# Mutations in a minibinder against an antitoxin SocA-like Panacea domain protein

The target is an antitoxin SocA-like Panacea domain-containing protein from Gammaproteobacteria.

Target sequence: MKLELIIVYLCKHYPYTNELSNSRLTKLVYLADWFSCLLNGKQMTDIIWVFNHYGPYVNDVLEEVNKSNFLEVQMDFNFYGSPKYIIKLINDKNIFFEEIISQSDKEILGFVISKTKTMHYNSFIDYVYSTYPISSSQRYDNLDLIELAQEYKLNSNYV

Starting binder sequence: EEEEEDESSRRRRRLRRRARDLLEFLLYLIRQYLANGGDPEGRRRYRRLMRLFARQFFGGDDEDEDEEEEEEERRRR

Predicted complex (target, then binder):
Amino acid sequence: MKLELIIVYLCKHYPYTNELSNSRLTKLVYLADWFSCLLNGKQMTDIIWVFNHYGPYVNDVLEEVNKSNFLEVQMDFNFYGSPKYIIKLINDKNIFFEEIISQSDKEILGFVISKTKTMHYNSFIDYVYSTYPISSSQRYDNLDLIELAQEYKLNSNYV
Amino acid sequence: EEEEEDESSRRRRRLRRRARDLLEFLLYLIRQYLANGGDPEGRRRYRRLMRLFARQFFGGDDEDEDEEEEEEERRRR
Repeated sequence: MKLELIIVYLCKHYPYTNELSNSRLTKLVYLADWFSCLLNGKQMTDIIWVFNHYGPYVNDVLEEVNKSNFLEVQMDFNFYGSPKYIIKLINDKNIFFEEIISQSDKEILGFVISKTKTMHYNSFIDYVYSTYPISSSQRYDNLDLIELAQEYKLNSNYV
Repeated sequence: EEEEEDESSRRRRRLRRRARDLLEFLLYLIRQYLANGGDPEGRRRYRRLMRLFARQFFGGDDEDEDEEEEEEERRRR
């Protein structure tokens, strides 16, 4: 339920909706959880993040989209005519979802959108990999973002 | 000794790059609260964000002073 609300919020407010592949959307949710740990000491979602071959990746976002009455996966085509799969908000009349999301969560999501909205694929991937949990972890680890946020703050603080 | 200035500067720049996430995020939040800064609730959140920012990057001296001022005001009759 909360993950669905976060995905709906991102799909509604992200200005370039044709860029919201499962991969991009999953990484936007990762960023939201990371910044939530930095600000609030806890994740926004209950996702157990994994650093795998594709970076911070889980199936949770796609699974939530497939269960949702407000979201669907649609096939589109890139400039070269190759298929791409994007996640779309198909029922956008329900503004009350935003009333359920806390002000703190909206501020985090707003930052994530603002920071990433002008990043093309390579810049976006570089940004995600530059975040502390990815840059400081080994591939195929579970990412304890709460613990990593504590480490991050201590390492940033040392003289 | 001599290398400590350059080494210390390089270390701080590396830490600043790694701390970029938190710095950019806190500055974004501060700007949002300043844009809405007439609200008493926003002023308290702004103060708490500034204390977090100062503690994270400058040692956090202001927190104790604010608490002492509030306690002194409560003790006045």

All structures and mutation effects described here come from computation, not from experiment.

## D21L+L49V

For D21L+L49V, predicted binding is weakened relative to the reference, the best design so far and initially the starting binder. In binder helix 1, D21 hydrogen-bonds to target W34, rests against F35 and T131, and makes a backbone hydrogen bond to Y152. L49, in helix 2, only grazes target L39. The candidate has no reliable pose. Leucine cannot replace aspartate's side-chain hydrogen bonding, but either mutation could be responsible.

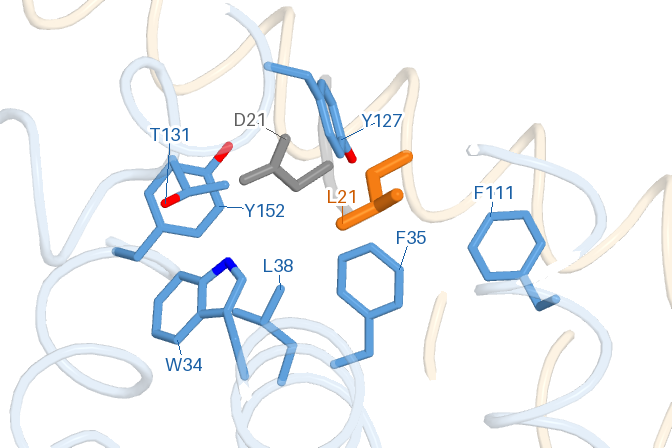
D21L near target W34, F35, T131 and Y152, with the old side chain gray, the new one orange and target residues blue. Throughout, dashed lines are the polar contacts of just the one model drawn; only those that persist from model to model count as bonds in the text.

## F25L

With F25L in place, predicted binding is about the same as for the reference. The binder's F25 ring lies against a hydrophobic patch formed by target F35, L39, I108 and F111. The smaller leucine reaches only F35 and F111, while binder R20 gains contacts with target Y127 and S130. A large aliphatic side chain appears sufficient, but F25 is retained.

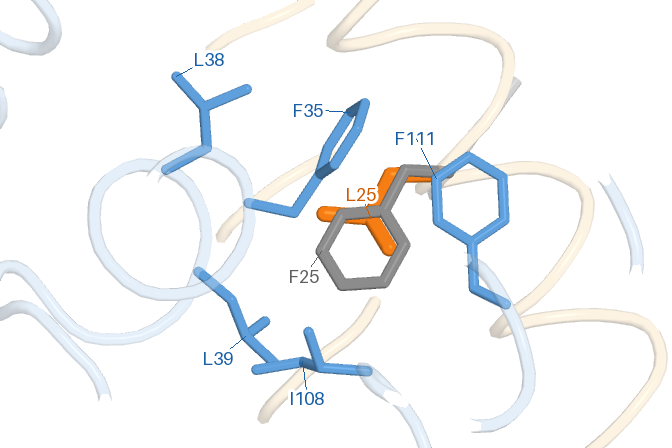
F25L beside target F35, L39, I108 and F111.

## F25S

The F25S variant shows much poorer predicted binding, and its placement on the target is uncertain. Serine is small and polar and cannot cover the patch. Since leucine is tolerated, the likely requirement is hydrophobic bulk more than aromaticity.

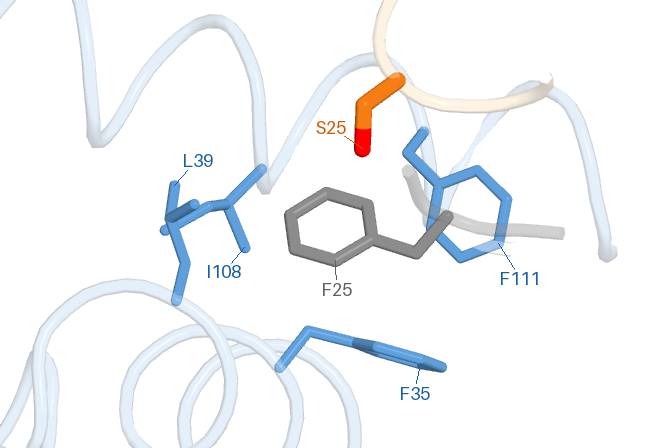
F25S laid onto the earlier design's pose, with target F35, L39, I108 and F111.

## A19R

For A19R, predicted binding is greatly improved, and this candidate becomes the reference. Binder A19 makes a backbone hydrogen bond to target Y152, whereas the arginine has no persistent contact at this stage. The pose shifts: binder R18 trades its backbone bond to Y152 for packing against target Y132 and a hydrogen bond to S135. The gain may come from this reseating of helix 1, although it also brings binder R20 near the similarly charged target K115.

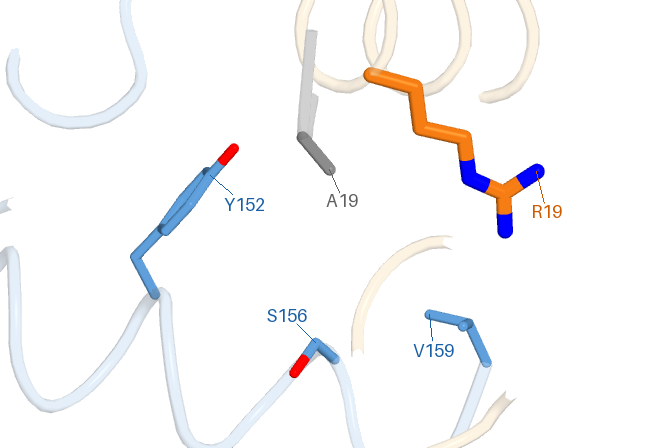
A19R near target Y152, S156 and V159.

## R14L+R18Q

With R14L+R18Q in place, predicted binding is stronger than for the reference, and both mutations are carried forward alongside A19R. Binder R14 only brushes target S135, while leucine settles against S130. Q18 preserves the arginine's contacts with target Y132, Y152 and S135 and adds a hydrogen bond to the S130 backbone, a role suited to an amide that both donates and accepts.

Nearby, binder R17 gains a salt bridge with target D126, D21 packs against F35, and R20 no longer crowds K115, although binder L22 loses Y152. The benefit cannot be divided between the two mutations.

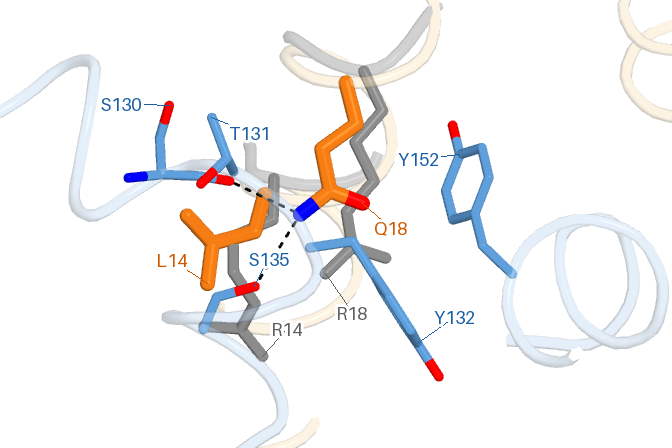
R14L+R18Q with target S130, Y132, S135 and Y152.

## L52P

The L52P variant shows much poorer predicted binding than the new reference. Binder L52 lies against target K153, while proline makes only a glancing contact with L39. Also in helix 2, R45 loses target L39 and Q56 loses Y152. Proline lacks the amide hydrogen that a helix needs, so distortion of helix 2 is a plausible cause.

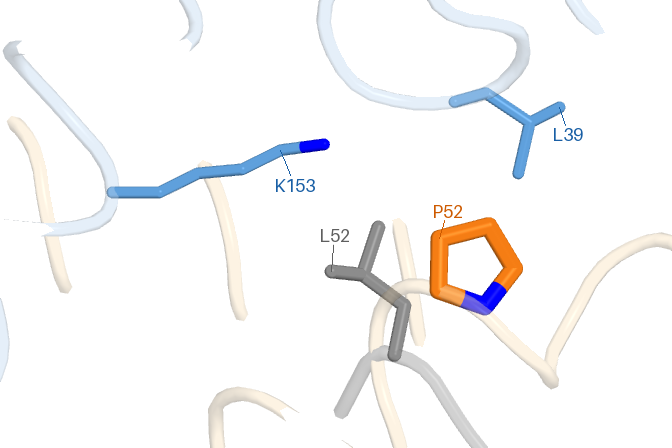
L52P with target L39 and K153, the old binder laid onto the new pose.

## E7P+R48K

For E7P+R48K, predicted binding is weakened relative to the reference. Binder position 7 has no lasting target contact with either side chain. R48 hydrogen-bonds to target N40 and the L39 backbone; lysine keeps the N40 bond but only packs against L39. In helix 1, Q18 loses its bonds to target S130 and S135. Either the proline in helix 1 or the loss of arginine's broad donor group could contribute.

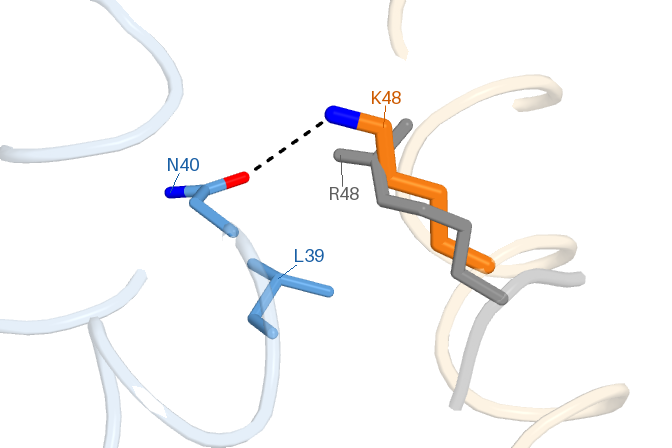
R48K beside target L39 and N40.

## R55K+Q56H

With R55K+Q56H in place, predicted binding is far weaker than for the reference. Binder position 55 is peripheral: arginine skims target K153 and N157, and lysine only N157. Q56 sits against target Y152 and S156 and hydrogen-bonds to S156, whereas histidine keeps only the Y152 contact. The larger local change is at position 56, though this pair does not isolate it.

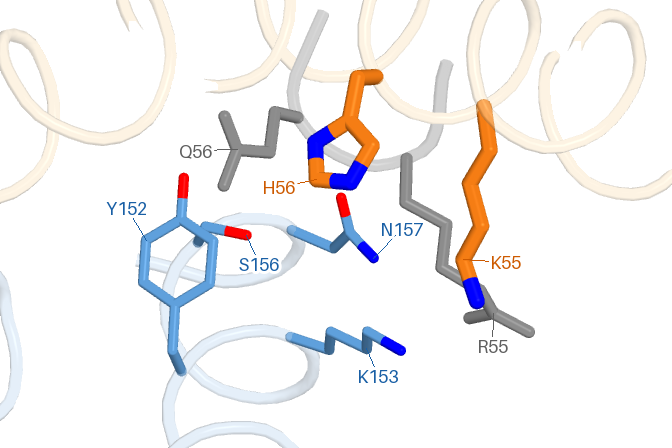
R55K+Q56H with target Y152, K153, S156 and N157.

## R48D+R55K

The R48D+R55K variant shows much poorer predicted binding. Neither new side chain holds a contact with the target. The bonds from binder R48 to target L39 and N40 disappear, and binder R45 leaves L39 as L49 moves against it. Aspartate is short and cannot donate a hydrogen bond to a backbone carbonyl, which makes R48D the likelier cause.

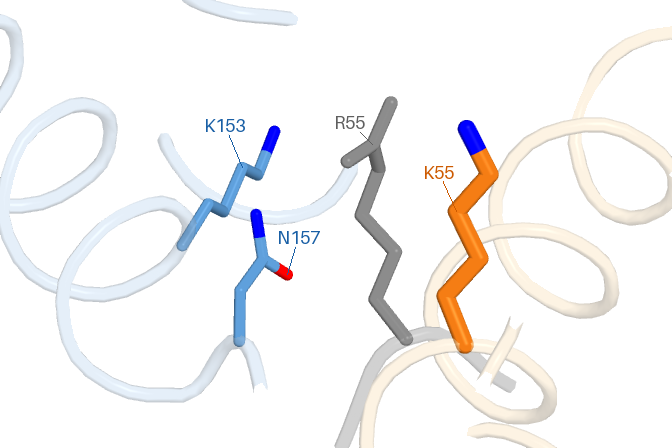
R55K near target K153 and N157.

## Y33Q+R48K

For Y33Q+R48K, predicted binding is greatly weakened relative to the reference. Binder Y33 contacts target E107 in the starting design but has no regular partner in the reference. Glutamine forms a hydrogen bond to E107, and K48 here keeps arginine's bonds to target L39 and N40. Binder L52 and Q56, however, lose their packing against K153 and Y152. The contacts at the mutated positions do not explain the decline.

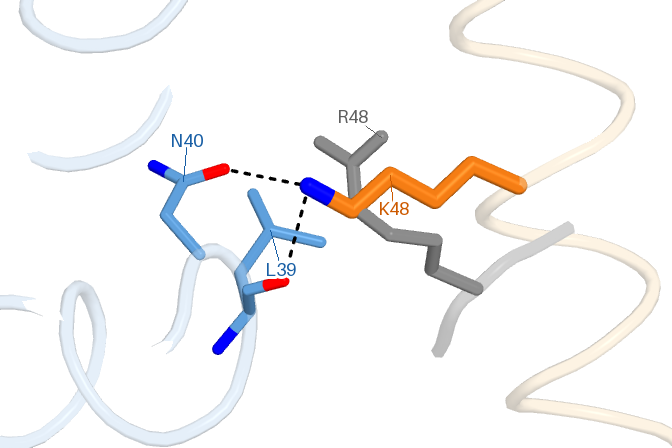
R48K with target L39 and N40.

## D21N+L23K

With D21N+L23K in place, predicted binding is weaker than for the reference. Binder D21 now lies against target F35 and Y127, hydrogen-bonds to Y127 and forms a salt bridge with K115. Neutral asparagine loses these interactions and only grazes Y127 and S130. Binder position 23 does not engage the target as leucine or lysine. The lost charge pair may matter, but so may an indirect effect of L23K.

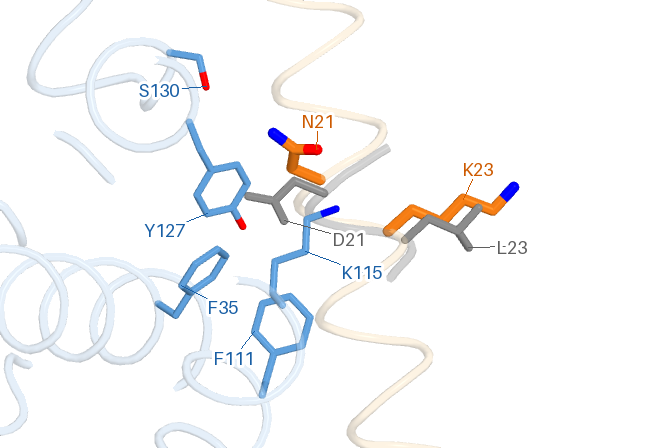
D21N+L23K with target F35, K115, Y127 and S130.

## L49A

The L49A variant shows much poorer predicted binding. Leucine and alanine both make only marginal contact with target L39, so the change appears to act indirectly. Binder R45 loses L39, and Q18 exchanges its bonds to target S130 and S135 for one to W34. The leucine may support the packing that positions the binder's helices.

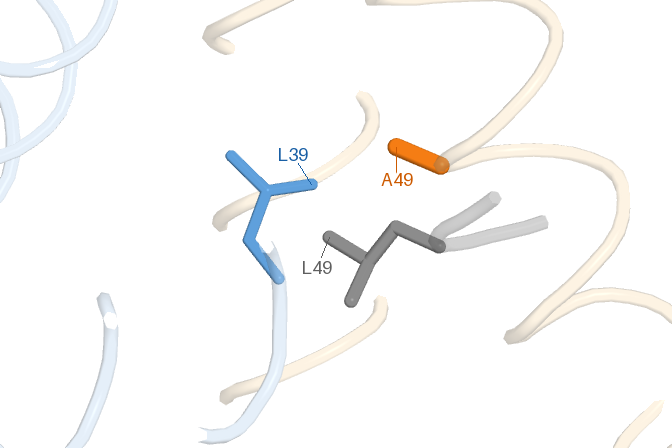
L49A beside target L39.

## Y33Q+Q56H

For Y33Q+Q56H, predicted binding is greatly weakened relative to the reference. Binder Q33 only brushes target E107, and H56 replaces glutamine's packing and hydrogen bond with faint contacts to K153, S156 and N157. Binder Y28 loses E107, and R45 loses L39 and S104. Contacts loosen along both helices, and neither mutation can be singled out.

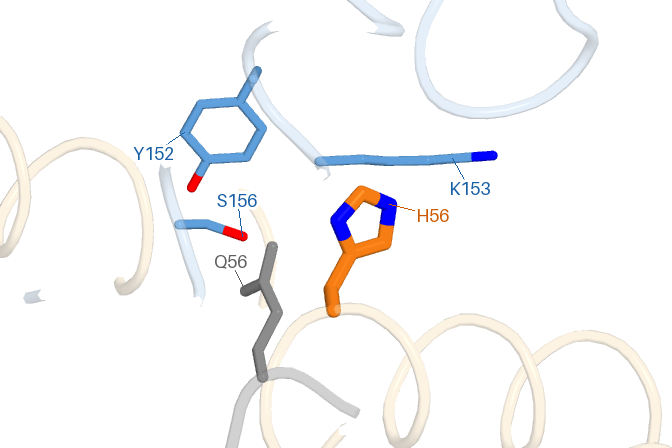
Q56H with target Y152, K153 and S156, the old binder laid onto the new pose.

## Q56H

With Q56H alone in place, predicted binding is far weaker than for the reference. Histidine makes only slight contact with target Y152 and S156, and binder R48 loses its bond to the L39 backbone. This mutation is therefore sufficient for a large predicted loss. The rigid ring may fit this edge of the site less readily than the flexible glutamine.

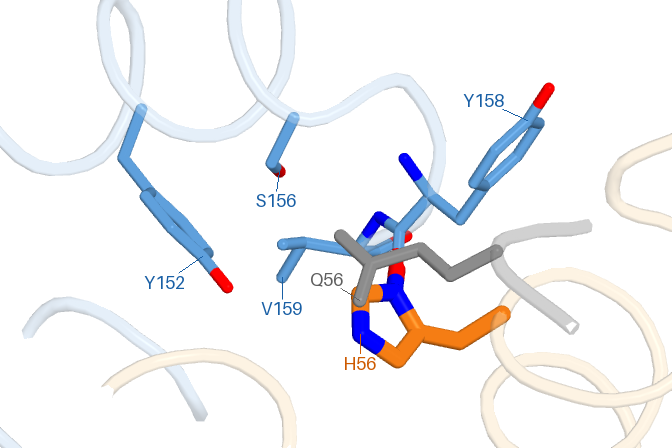
Q56H near target Y152, S156, Y158 and V159, the old binder laid onto the new pose.

## D21N+Q56H

The D21N+Q56H variant shows essentially unchanged predicted binding, and the reference is kept. Binder N21 retains only packing against target Y127. H56 rests against target Y152 and hydrogen-bonds to its backbone, while binder R17 gains S130 and Q18 gains a backbone bond to Y152. These contacts may compensate, but they do not clearly explain why the cost of Q56H disappears. Neither the D21 salt bridge nor glutamine at position 56 appears indispensable in every context.

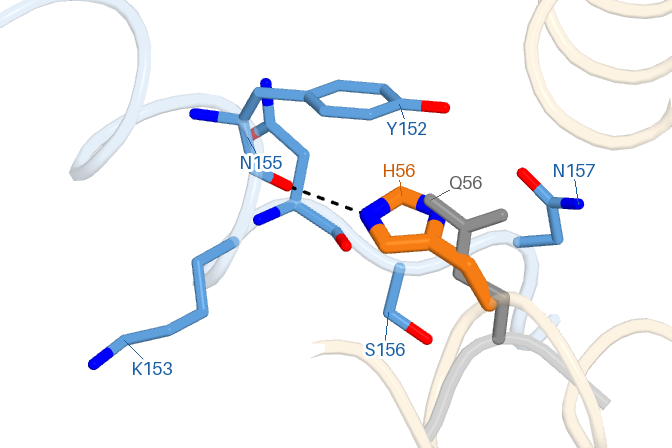
Q56H with target Y152, K153, S156 and N157.

## E5L+Q56H

For E5L+Q56H, predicted binding is greatly weakened relative to the reference. Binder position 5, in a loop, makes no sustained target contact before or after. H56 hydrogen-bonds to target Y152 and S156, yet binder Q18 loses its bonds to S130 and S135, and L52 loses K153. The result resembles Q56H alone, suggesting that hydrogen bonds from histidine do not by themselves restore the fit.

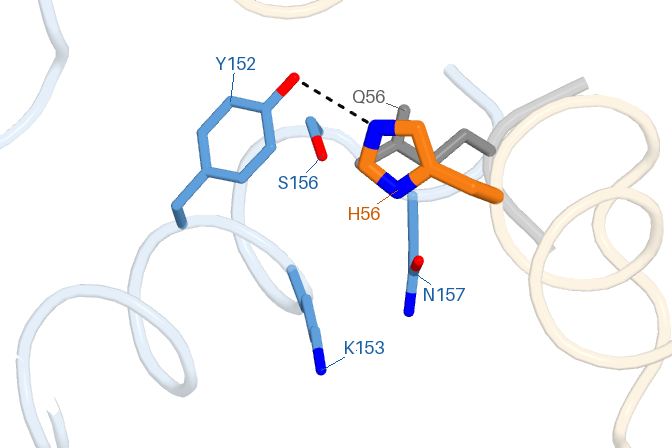
Q56H with target Y152, K153, S156 and N157, the old binder laid onto the new pose.

## Y33Q

With Y33Q alone in place, predicted binding is far weaker than for the reference. Glutamine adds a hydrogen bond to target E107, but helix 1 loses packing between binder D21 and target F35, E24 and F111, and Y28 and E107. The tyrosine may help hold the helix in position despite having no steady target contact. Y33Q could thus account for the losses in both earlier candidates that contain it.

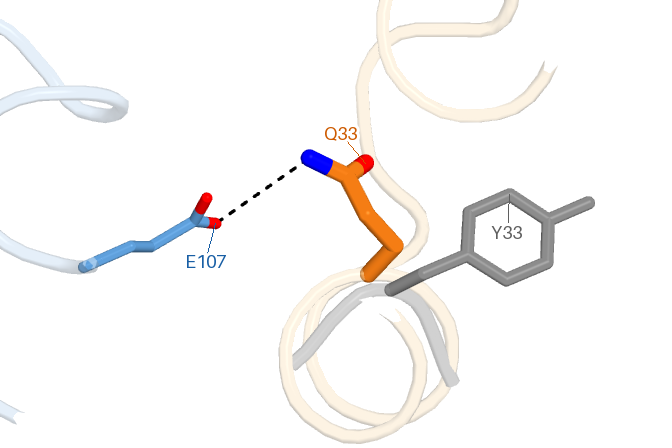
Y33Q beside target E107.

## E2F

The E2F variant shows unchanged predicted binding and is not carried forward. Neither glutamate nor phenylalanine in the binder's N-terminal loop engages the target, so the added ring has no evident partner there.

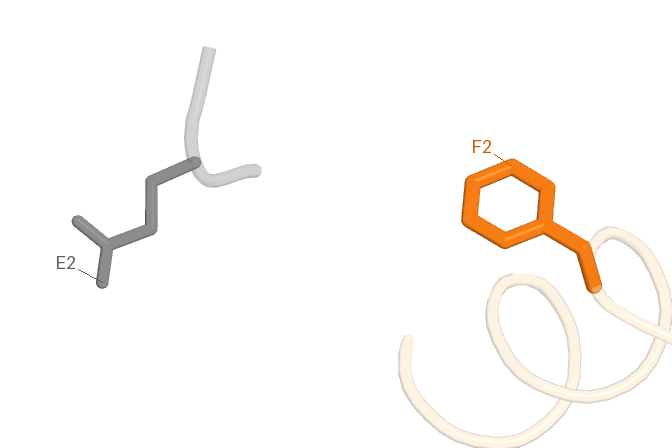
E2F, with the old binder laid onto the new pose and no target residue close enough to be drawn.

## R55K

For R55K alone, predicted binding is unchanged relative to the reference, which is retained. The positive charge is conserved, and light contacts with target K153 and N157 give way to one with S156. This points to Q56H and R48D as the main causes of the losses when each is paired with R55K.

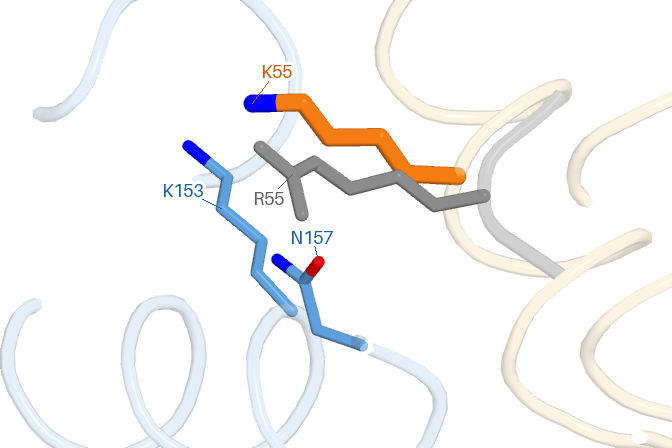
R55K near target K153 and N157.

## Final design and the preferences of the target

The best design is R14L+R18Q+A19R, with a confidently modelled interface and much stronger predicted binding than the starting binder.

Final binder sequence: EEEEEDESSRRRRLLRRQRRDLLEFLLYLIRQYLANGGDPEGRRRYRRLMRLFARQFFGGDDEDEDEEEEEEERRRR

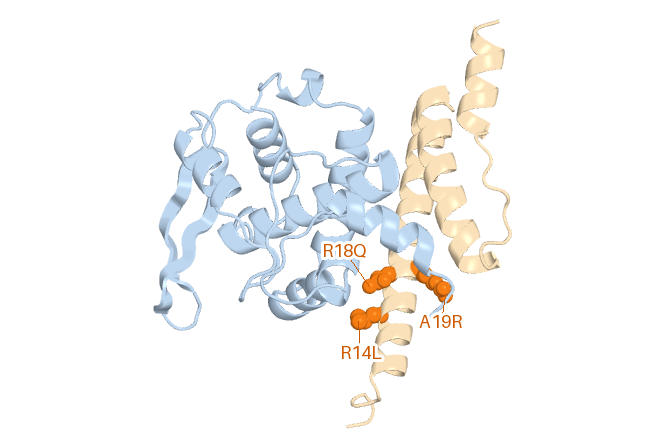
The final complex, with the target pale blue, the binder pale orange and side chains that differ from the start as orange spheres.

The predictions favor a large hydrophobic residue at binder position 25, covering target F35, L39, I108 and F111, with binder Y28 and L29 extending the packing toward E107. Earlier in helix 1, they favor arginine at position 19, which in the final model hydrogen-bonds to the target S156 backbone, and the combination of L14 and Q18 against target S130, Y132, S135 and Y152. Complementary charges border this region: binder R17 pairs with target D126, and binder D21 and E24 with K115, although the D21 charge can be lost in at least one context.

In helix 2, the models favor a long hydrogen-bond donor at position 48 for target L39 and N40, leucine at 52 against K153, and glutamine at 56 against Y152 and S156. Binder R45 adds a salt bridge with target E107. Y33 and L49 are best retained despite their minimal direct contact, whereas positions 2 and 55 tolerate the single mutations tested.

The predictions disfavor a small polar residue at binder position 25, proline at 52, alanine at 49, glutamine at 33, histidine at 56 in most contexts, and probably an acidic residue at 48. A new hydrogen bond is not expected to help when it comes at the cost of packing elsewhere along the helices.